# A helical minibinder against a Haloplanus Roadblock/LC7 protein

The starting design is a 63-residue minibinder that lays two helices against a Roadblock/LC7 domain-containing protein from Haloplanus. The structures and binding effects described here are all computed predictions, not measurements.

Target sequence: MEDAVDALVERYQGIAPDCLRVALWYEGDEHEVVFARDDVVETYSPEEFDAKVKQLVIEGLGDQPNQDQFRLYGEMNVVIRRFDNAIMVHFPREEFAGVAVTFDRDAAPSLDTLADVGIDALSAGETDQ

Starting binder: MTELEKALLRIYRIKNRYLEYVEDLYQSGHIKTKEEKQMYVNILKNIFGRFRQRIIRRAEAQN

In silico complex, binder last:
């Protein structure tokens, strides 16, 4: 998980410099923030930042797909939440796992680009198994 | 302990960990209402229930 997320962060920094805010993974009862931009970290107290991370993880768990209801659409591989000032992108994985990434709205690539880059980065990590 | 029992315990521990996160967020004011808290609790119970059923069904199919 961590190596794939490191590659994902590198990809996003290449196509969206200064837009990437936070990137984290969660798996089971563990989670880790892999990237956090300095100004984002400085905006919050440590307790506030920790609360935001927990909220991202809980929101991600809420996205776990009901495959039976939407089987004709194929696999759900990304959830995007677009706000006035931020974009939140979540890549659900198996067994209470996922990757969450946030971006600024200004100068961000298209939503399709963010989704495709993330899916490709995470899929490349899996195929090397 | 059986592999089924190990899997069920892992899921139970994960569920309880996230229920603790929800409670912490409510106590700190990041989740503002009991209704919102209960919404997250219900989401977690539903996800846990579906995964638990999947594991049990796999164990039954192997009999």
């Amino acid at each position: 998980m961590e190596d794939a997320v490191d590659a994902l962060v590198e990809r996003y920094q290449g196509i969206a410099p200064d837009c990437l805010r936070v990137a984290l993974w969660y798996e089971g009862d563990e989670h880790e923030v892999v990237f956090a931009r300095d100004d984002v970290v400085e905006t919050y107290s440590p307790e506030e930042f920790d609360a935001k991370v927990k909220q991202l993880v809980i929101e991600g768990l809420g996205d776990q797909p009901n495959q039976d209801q939407f089987r004709l659409y194929g696999e759900m591989n990304v959830v995007i939440r677009r706000f006035d000032n931020a974009i939140m992108v979540h890549f659900p994985r198996e067994e209470f796992a996922g990757v969450a990434v946030t971006f600024d709205r200004d100068a961000a690539p298209s939503l399709d680009t963010l989704a495709d880059v993330g899916i490709d980065a995470l899929s490349a990590g899996e195929t090397d198994q | 302990m059986t592999e089924l029992e190990k899997a069920l315990l892992r899921i139970y521990r994960i569920k309880n960990r996230y229920l603790e996160y929800v409670e912490d967020l409510y106590q700190s004011g990041h989740i503002k209402t009991k209704e919102e808290k209960q919404m997250y609790v219900n989401i977690l119970k539903n996800i846990f229930g579906r995964f638990r059923q999947r594991i049990i069904r796999r164990a039954e199919a192997q009999n």

On binder helix 1, I14 rests on target G28 and F96, while Y18 hydrogen-bonds to the G28 backbone and lies against target V57 and L61. Binder Y21, D24 and L25 gather around target K54, and H30 in the binder's connecting loop touches target A51. From helix 2, binder Y40 meets target I58 and E59, binder I47 meets target L61, and binder F51 meets target E95 and F96.

Each trial is compared with the reference, the best design so far, which is initially this one.

## The binder's aromatic contacts and connecting loop

Trial 1, F51I, is predicted to be harmless. Isoleucine touches target E95 and F96 just as phenylalanine does, so a smaller hydrophobic side chain seems sufficient in this background. Binder Y21 also gains a hydrogen bond to the backbone of target D29, but there is no clear net benefit, and F51 stays.

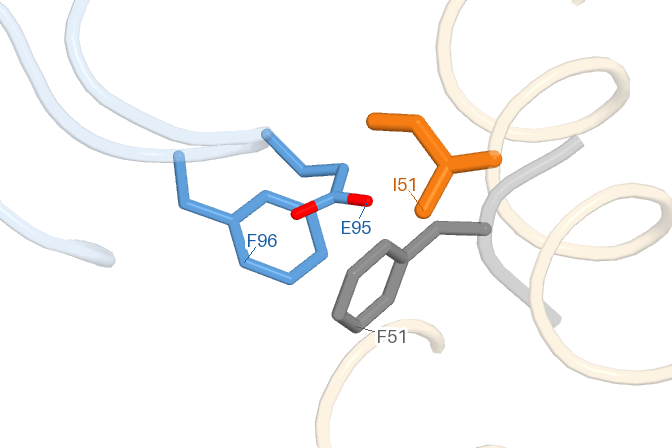
F51I beside target E95 and F96, with the old side chain in gray, the new one in orange and target residues in blue. Only one of the repeated predictions is pictured each time, with dashes for its possible hydrogen bonds; a bond that most other predictions lack is treated as absent in the text.

Trial 2 makes Y21I, and the predicted effect is strongly positive. The helix 1 tyrosine hydrogen-bonds to target H31 and leans on both H31 and K54, whereas isoleucine keeps only K54. Binder H30 gains target E48, and binder L25 loses target Q55. These contacts hardly explain so large a gain, though a compact, branched side chain may let the helix settle more comfortably. Y21I enters the reference.

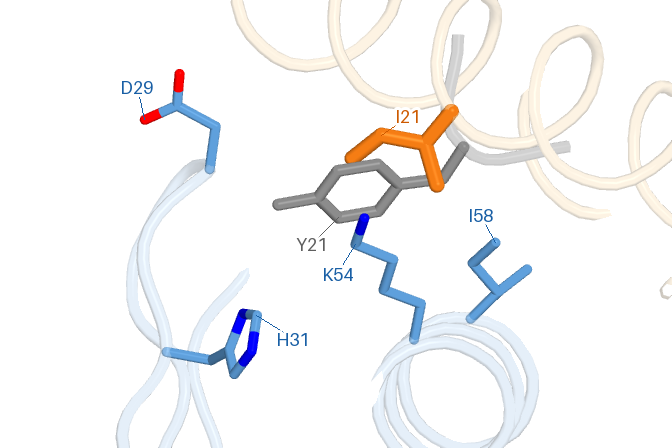
Y21I with target D29, H31, K54 and I58.

H30R, in trial 3, is predicted to be harmful. The loop histidine sits against target E48 and A51. Arginine makes a salt bridge to E48 but leaves A51, and binder Y18 stops packing against target G28. The charge pair apparently fails to repay the lost fit, so H30 is kept.

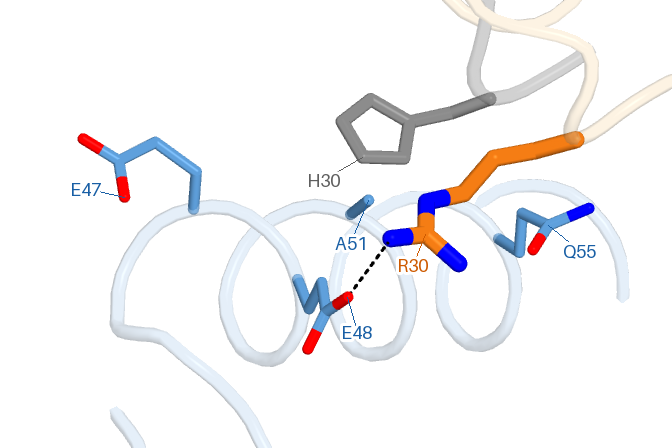
H30R with target E47, E48, A51 and Q55.

## The margins of helix 2

Trial 4 tests R58H, with a neutral predicted effect. Arginine forms a salt bridge with target E95, and histidine finds no lasting partner. An ion pair near the end of a helix may be worth little when water competes for both charges. The reference keeps R58.

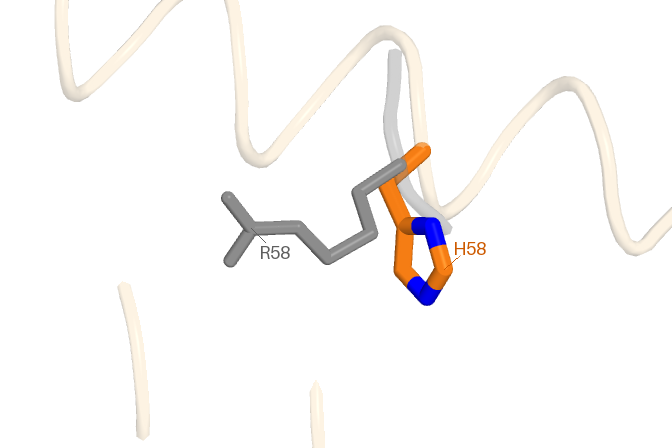
R58H, with the old binder laid onto the new pose and no target residue near enough to draw.

In trial 5, E36L is predicted to be harmless. Glutamate only grazes target Q55, and leucine makes no persistent contact, so there is probably little to gain or lose here. The mutation is not adopted.

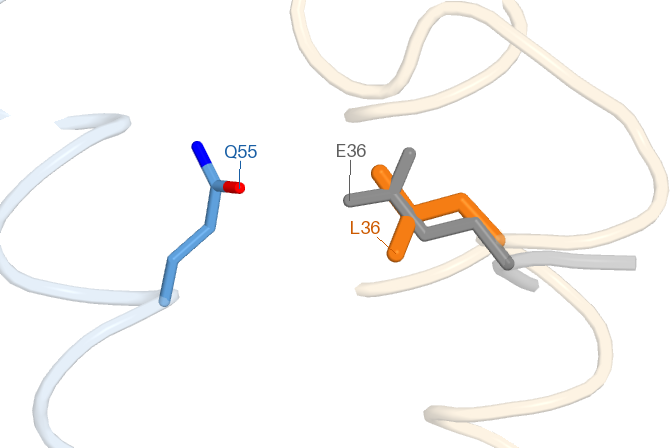
E36L near target Q55.

Trial 6, F48Y, is predicted to be very helpful. Either ring only brushes target F96, so direct contact does not account for the result. The differences lie nearby, where binder I43 now reaches target I58 and binder F51 reaches target L61. The added hydroxyl may shift how helix 2 sits against these hydrophobic residues. The reference now carries Y21I and F48Y.

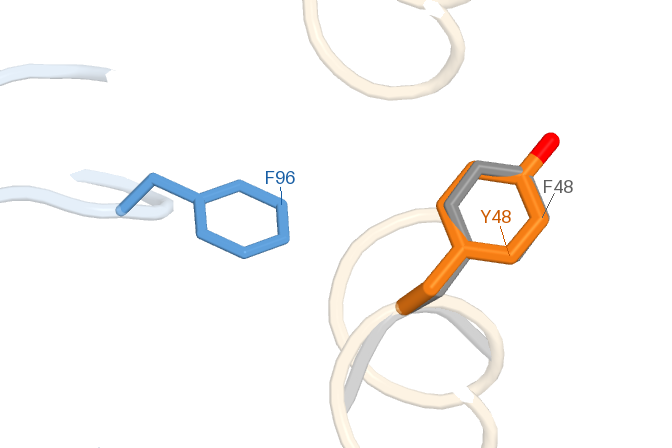
F48Y near target F96.

## Around target L61 and F96

Trial 7 combines R50V and F51H, and the predicted effect is negative. Binder R50 hydrogen-bonds to the backbone of target Q64 and lies against P65, while valine merely touches Q64. Histidine at 51 retains target E95 and F96 but gives up L61 and Q64. Binder I43 and L44 also leave target I58, and binder Y40 loses its packing against target Q55. Helix 2 seems to loosen, though either mutation could be responsible. Neither is kept.

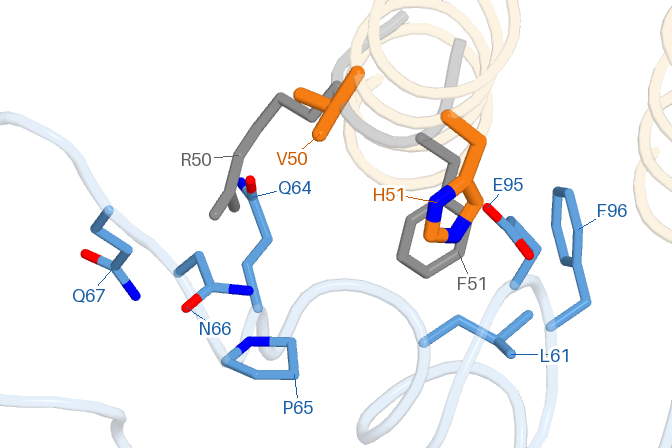
R50V and F51H with target L61, Q64, P65, N66, Q67, E95 and F96.

I14K, in trial 8, is predicted to be harmful. Lysine contacts the same target residues as isoleucine, G28 and F96, and binder I21 even gains target D29. The cost may instead come from shielding a charged group from water beside an aromatic ring. I14 remains.

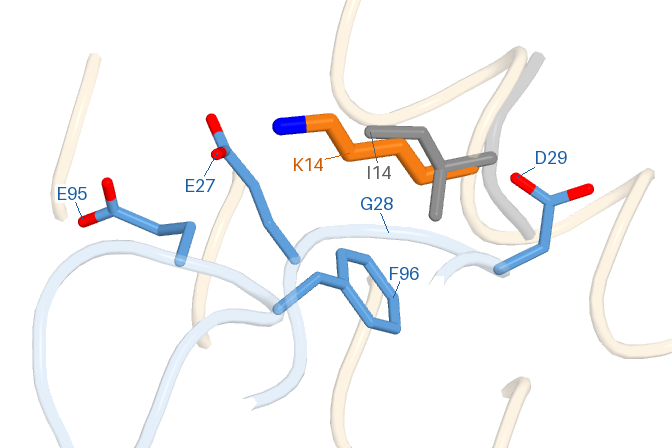
I14K with target E27, G28, D29, E95 and F96.

For L44N in trial 9, the predicted effect is strongly negative. Leucine rests on target I58, whereas asparagine loses that contact and only skims target F96. A polar amide probably sits poorly in this hydrophobic seam, and asparagine is also a weaker helix former. A new contact between binder R54 and target E95 does not compensate, and L44 stays.

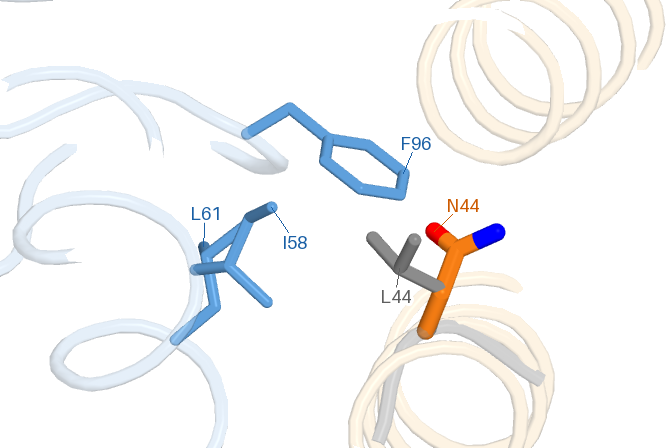
L44N with target I58, L61 and F96.

Trial 10 makes I14V, which is predicted to be harmless. Valine preserves the contacts with target G28 and F96 despite being one carbon smaller. Taken with the lysine variant, this suggests that nonpolar character matters more here than exact size. The reference is unchanged.

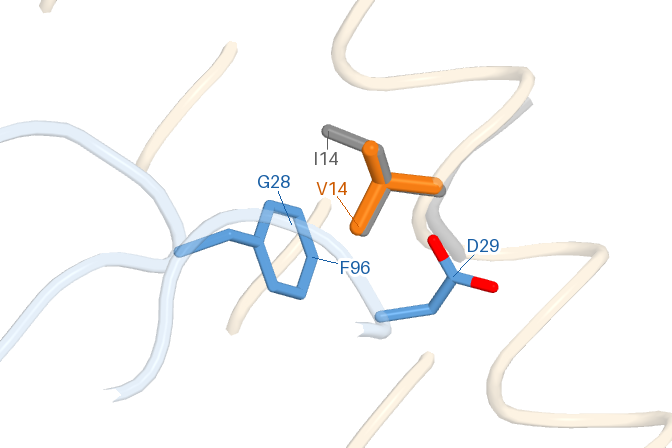
I14V with target G28, D29 and F96.

In trial 11, F51L has a negative predicted effect. Leucine holds target E95 and F96 but does not extend to L61 and Q64. Binder R54 and I55 lose their contacts with target E95, and binder I43 moves from target I58 to L61. Isoleucine is tolerated at 51 in the starting design, where the ring touches only E95 and F96. Now that the ring spans a wider patch, replacing it appears to cost more. F51 is retained.

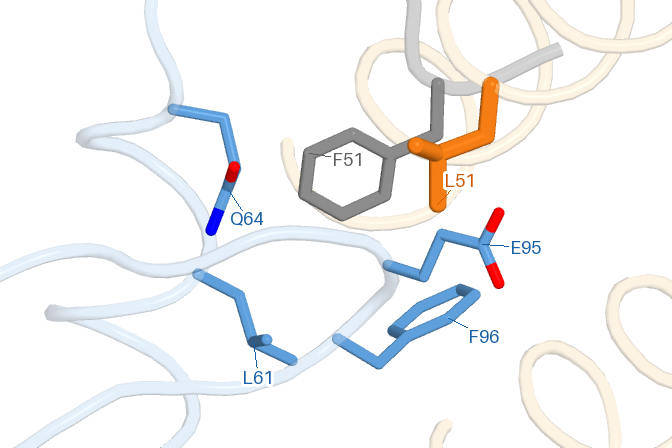
F51L with target L61, Q64, E95 and F96.

## Along the target helix from K54 to G62

M39F, in trial 12, is predicted to be harmless. Methionine and phenylalanine both make only glancing contact with target E59, so the ring seems to find no useful surface to cover. M39 stays.

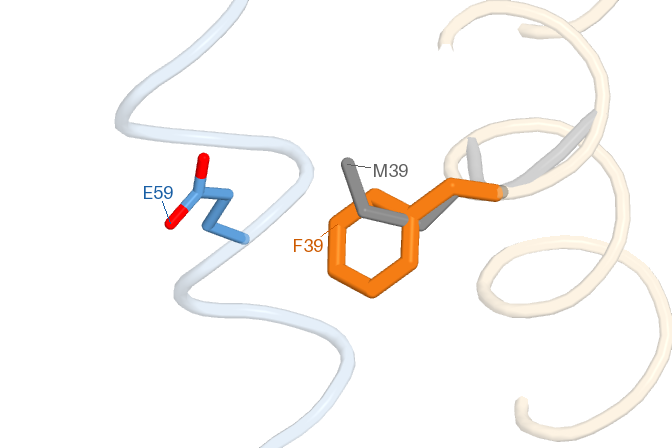
M39F near target E59.

Trial 13 tests Y40M, and the predicted effect is neutral. Methionine loses the tyrosine's hydrogen bonds to target Q55 and E59 but still lies across Q55, I58 and E59. Covering this surface therefore appears to matter more than those bonds do. The reference retains Y40.

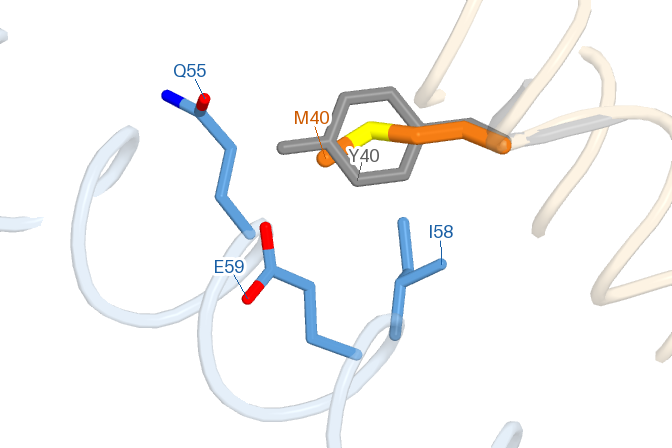
Y40M with target Q55, I58 and E59.

Trial 14, I21L, is predicted to be harmful. Both isomers touch target K54, but with leucine present, binder I43 loses target I58. Since isoleucine outperforms both leucine and tyrosine, its shape, branched close to the backbone, may help position the binder. I21 is kept.

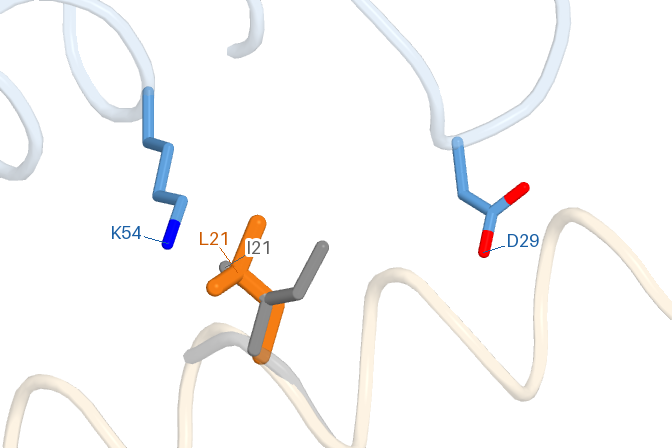
I21L with target D29 and K54.

The predicted effect of I43D in trial 15 is negative. Isoleucine lies against target I58, while aspartate touches G62 instead. Binder Y40 loses both its hydrogen bond and its packing with target Q55, and binder I47 loses target F96. A carboxylate is probably a poor match for a hydrophobic patch on an already acidic surface. I43 remains.

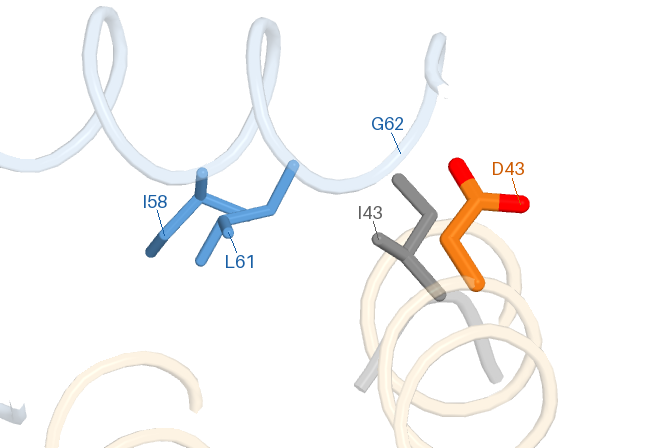
I43D with target I58, L61 and G62.

In trial 16, Y18L is predicted to be harmless. Tyrosine hydrogen-bonds to the backbone of target G28 and contacts G28, D29, V57, I58, L61 and F96. Leucine keeps only D29 and F96, while binder I43 gains target G62. The contacts do not explain why so much can be given up at no evident cost. Y18 stays in the reference.

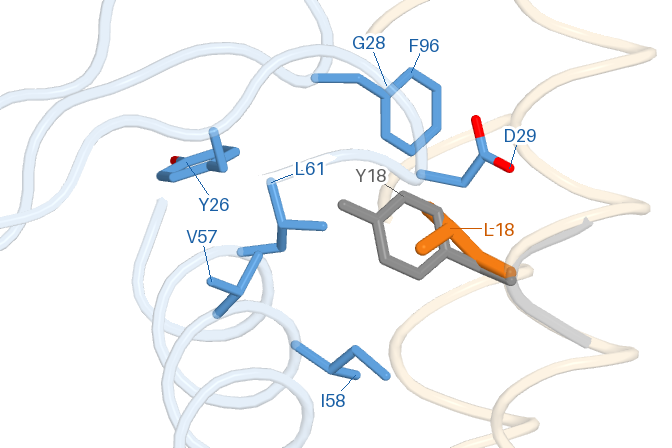
Y18L with target Y26, G28, D29, V57, I58, L61 and F96.

## The binder's loop region and helix 2

Trial 17 pairs H30V with I55K, and the combination is predicted to be harmful. Valine keeps target A51 but loses the histidine's contacts with E47 and E48. Lysine at 55 still touches target E95 and adds a salt bridge to it, but binder R58 loses its own bridge there, so one ion pair may simply replace another. Binder I47 and F51 also leave target Q64. The two mutations' effects cannot be separated, and neither is carried forward.

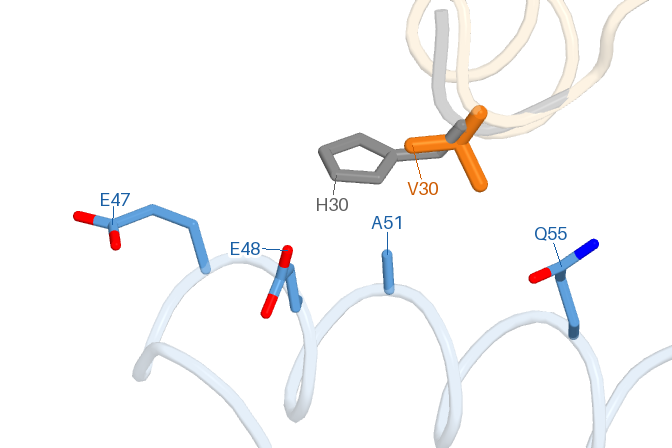
H30V with target E47, E48, A51 and Q55.

Trial 18 pairs S28K with I47A, and the predicted effect is positive. Binder S28 has no stable target contact, whereas lysine just reaches target E47, to which binder H30 now hydrogen-bonds. Alanine at binder position 47 keeps target L61 but gives up Q64 and F96. Positive charge near the acidic patch may help, as may reduced bulk against L61, but neither mutation is tested alone. Both enter the reference.

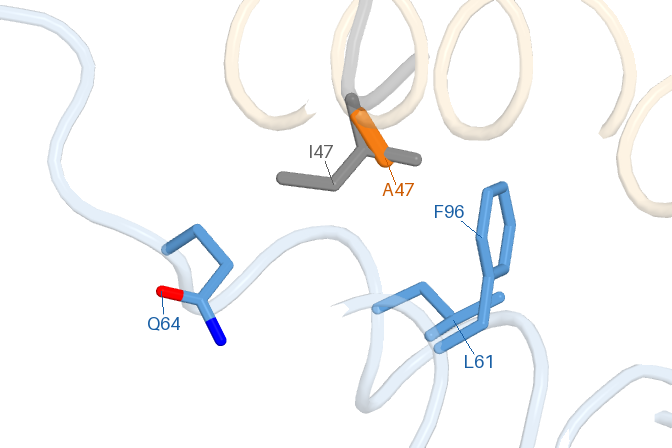
I47A with target L61, Q64 and F96.

## The whole interface

The best design of the series carries Y21I, S28K, I47A and F48Y. It is predicted to be far better than the start, and its interface is modelled with confidence.

Final binder: MTELEKALLRIYRIKNRYLEIVEDLYQKGHIKTKEEKQMYVNILKNAYGRFRQRIIRRAEAQN

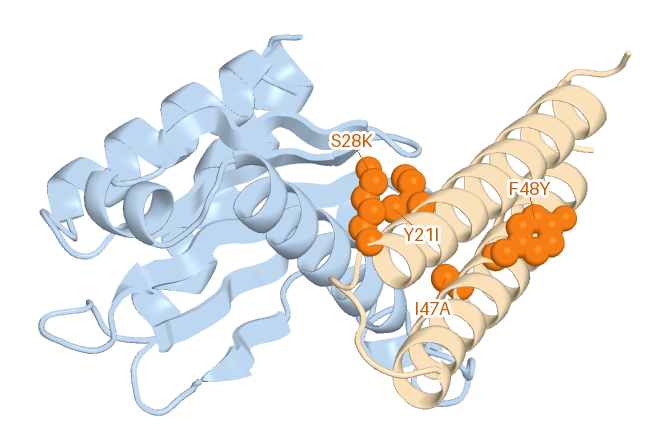
The final complex, with the target in pale blue, the binder in pale orange and the side chains that differ from the start as orange spheres.

The predictions favor a binder that presents a hydrophobic face to target I58, L61 and F96. That means leucine at binder position 44, isoleucine at 43, isoleucine or valine at 14, and a phenylalanine at 51 that spans target L61 and F96. The largest predicted gains come from isoleucine at 21 and tyrosine at 48, both plausibly through how the helices sit. The binder's tyrosines at 18 and 40 cover much of the site, although leucine and methionine, respectively, serve about as well.

At the acidic rim, the predictions favor keeping binder H30 against target E47, E48 and A51, and they favor K28 together with A47 in the binder. Binder arginines pair with target D29, D68 and E95, but individual salt bridges are a poor guide: removing the one from R58 is predicted to be harmless, and both variants that introduce one fare worse. The changes to avoid are charged or polar side chains at binder positions 14, 43 and 44, leucine or tyrosine at 21, and a smaller residue at 51 once its ring reaches target L61.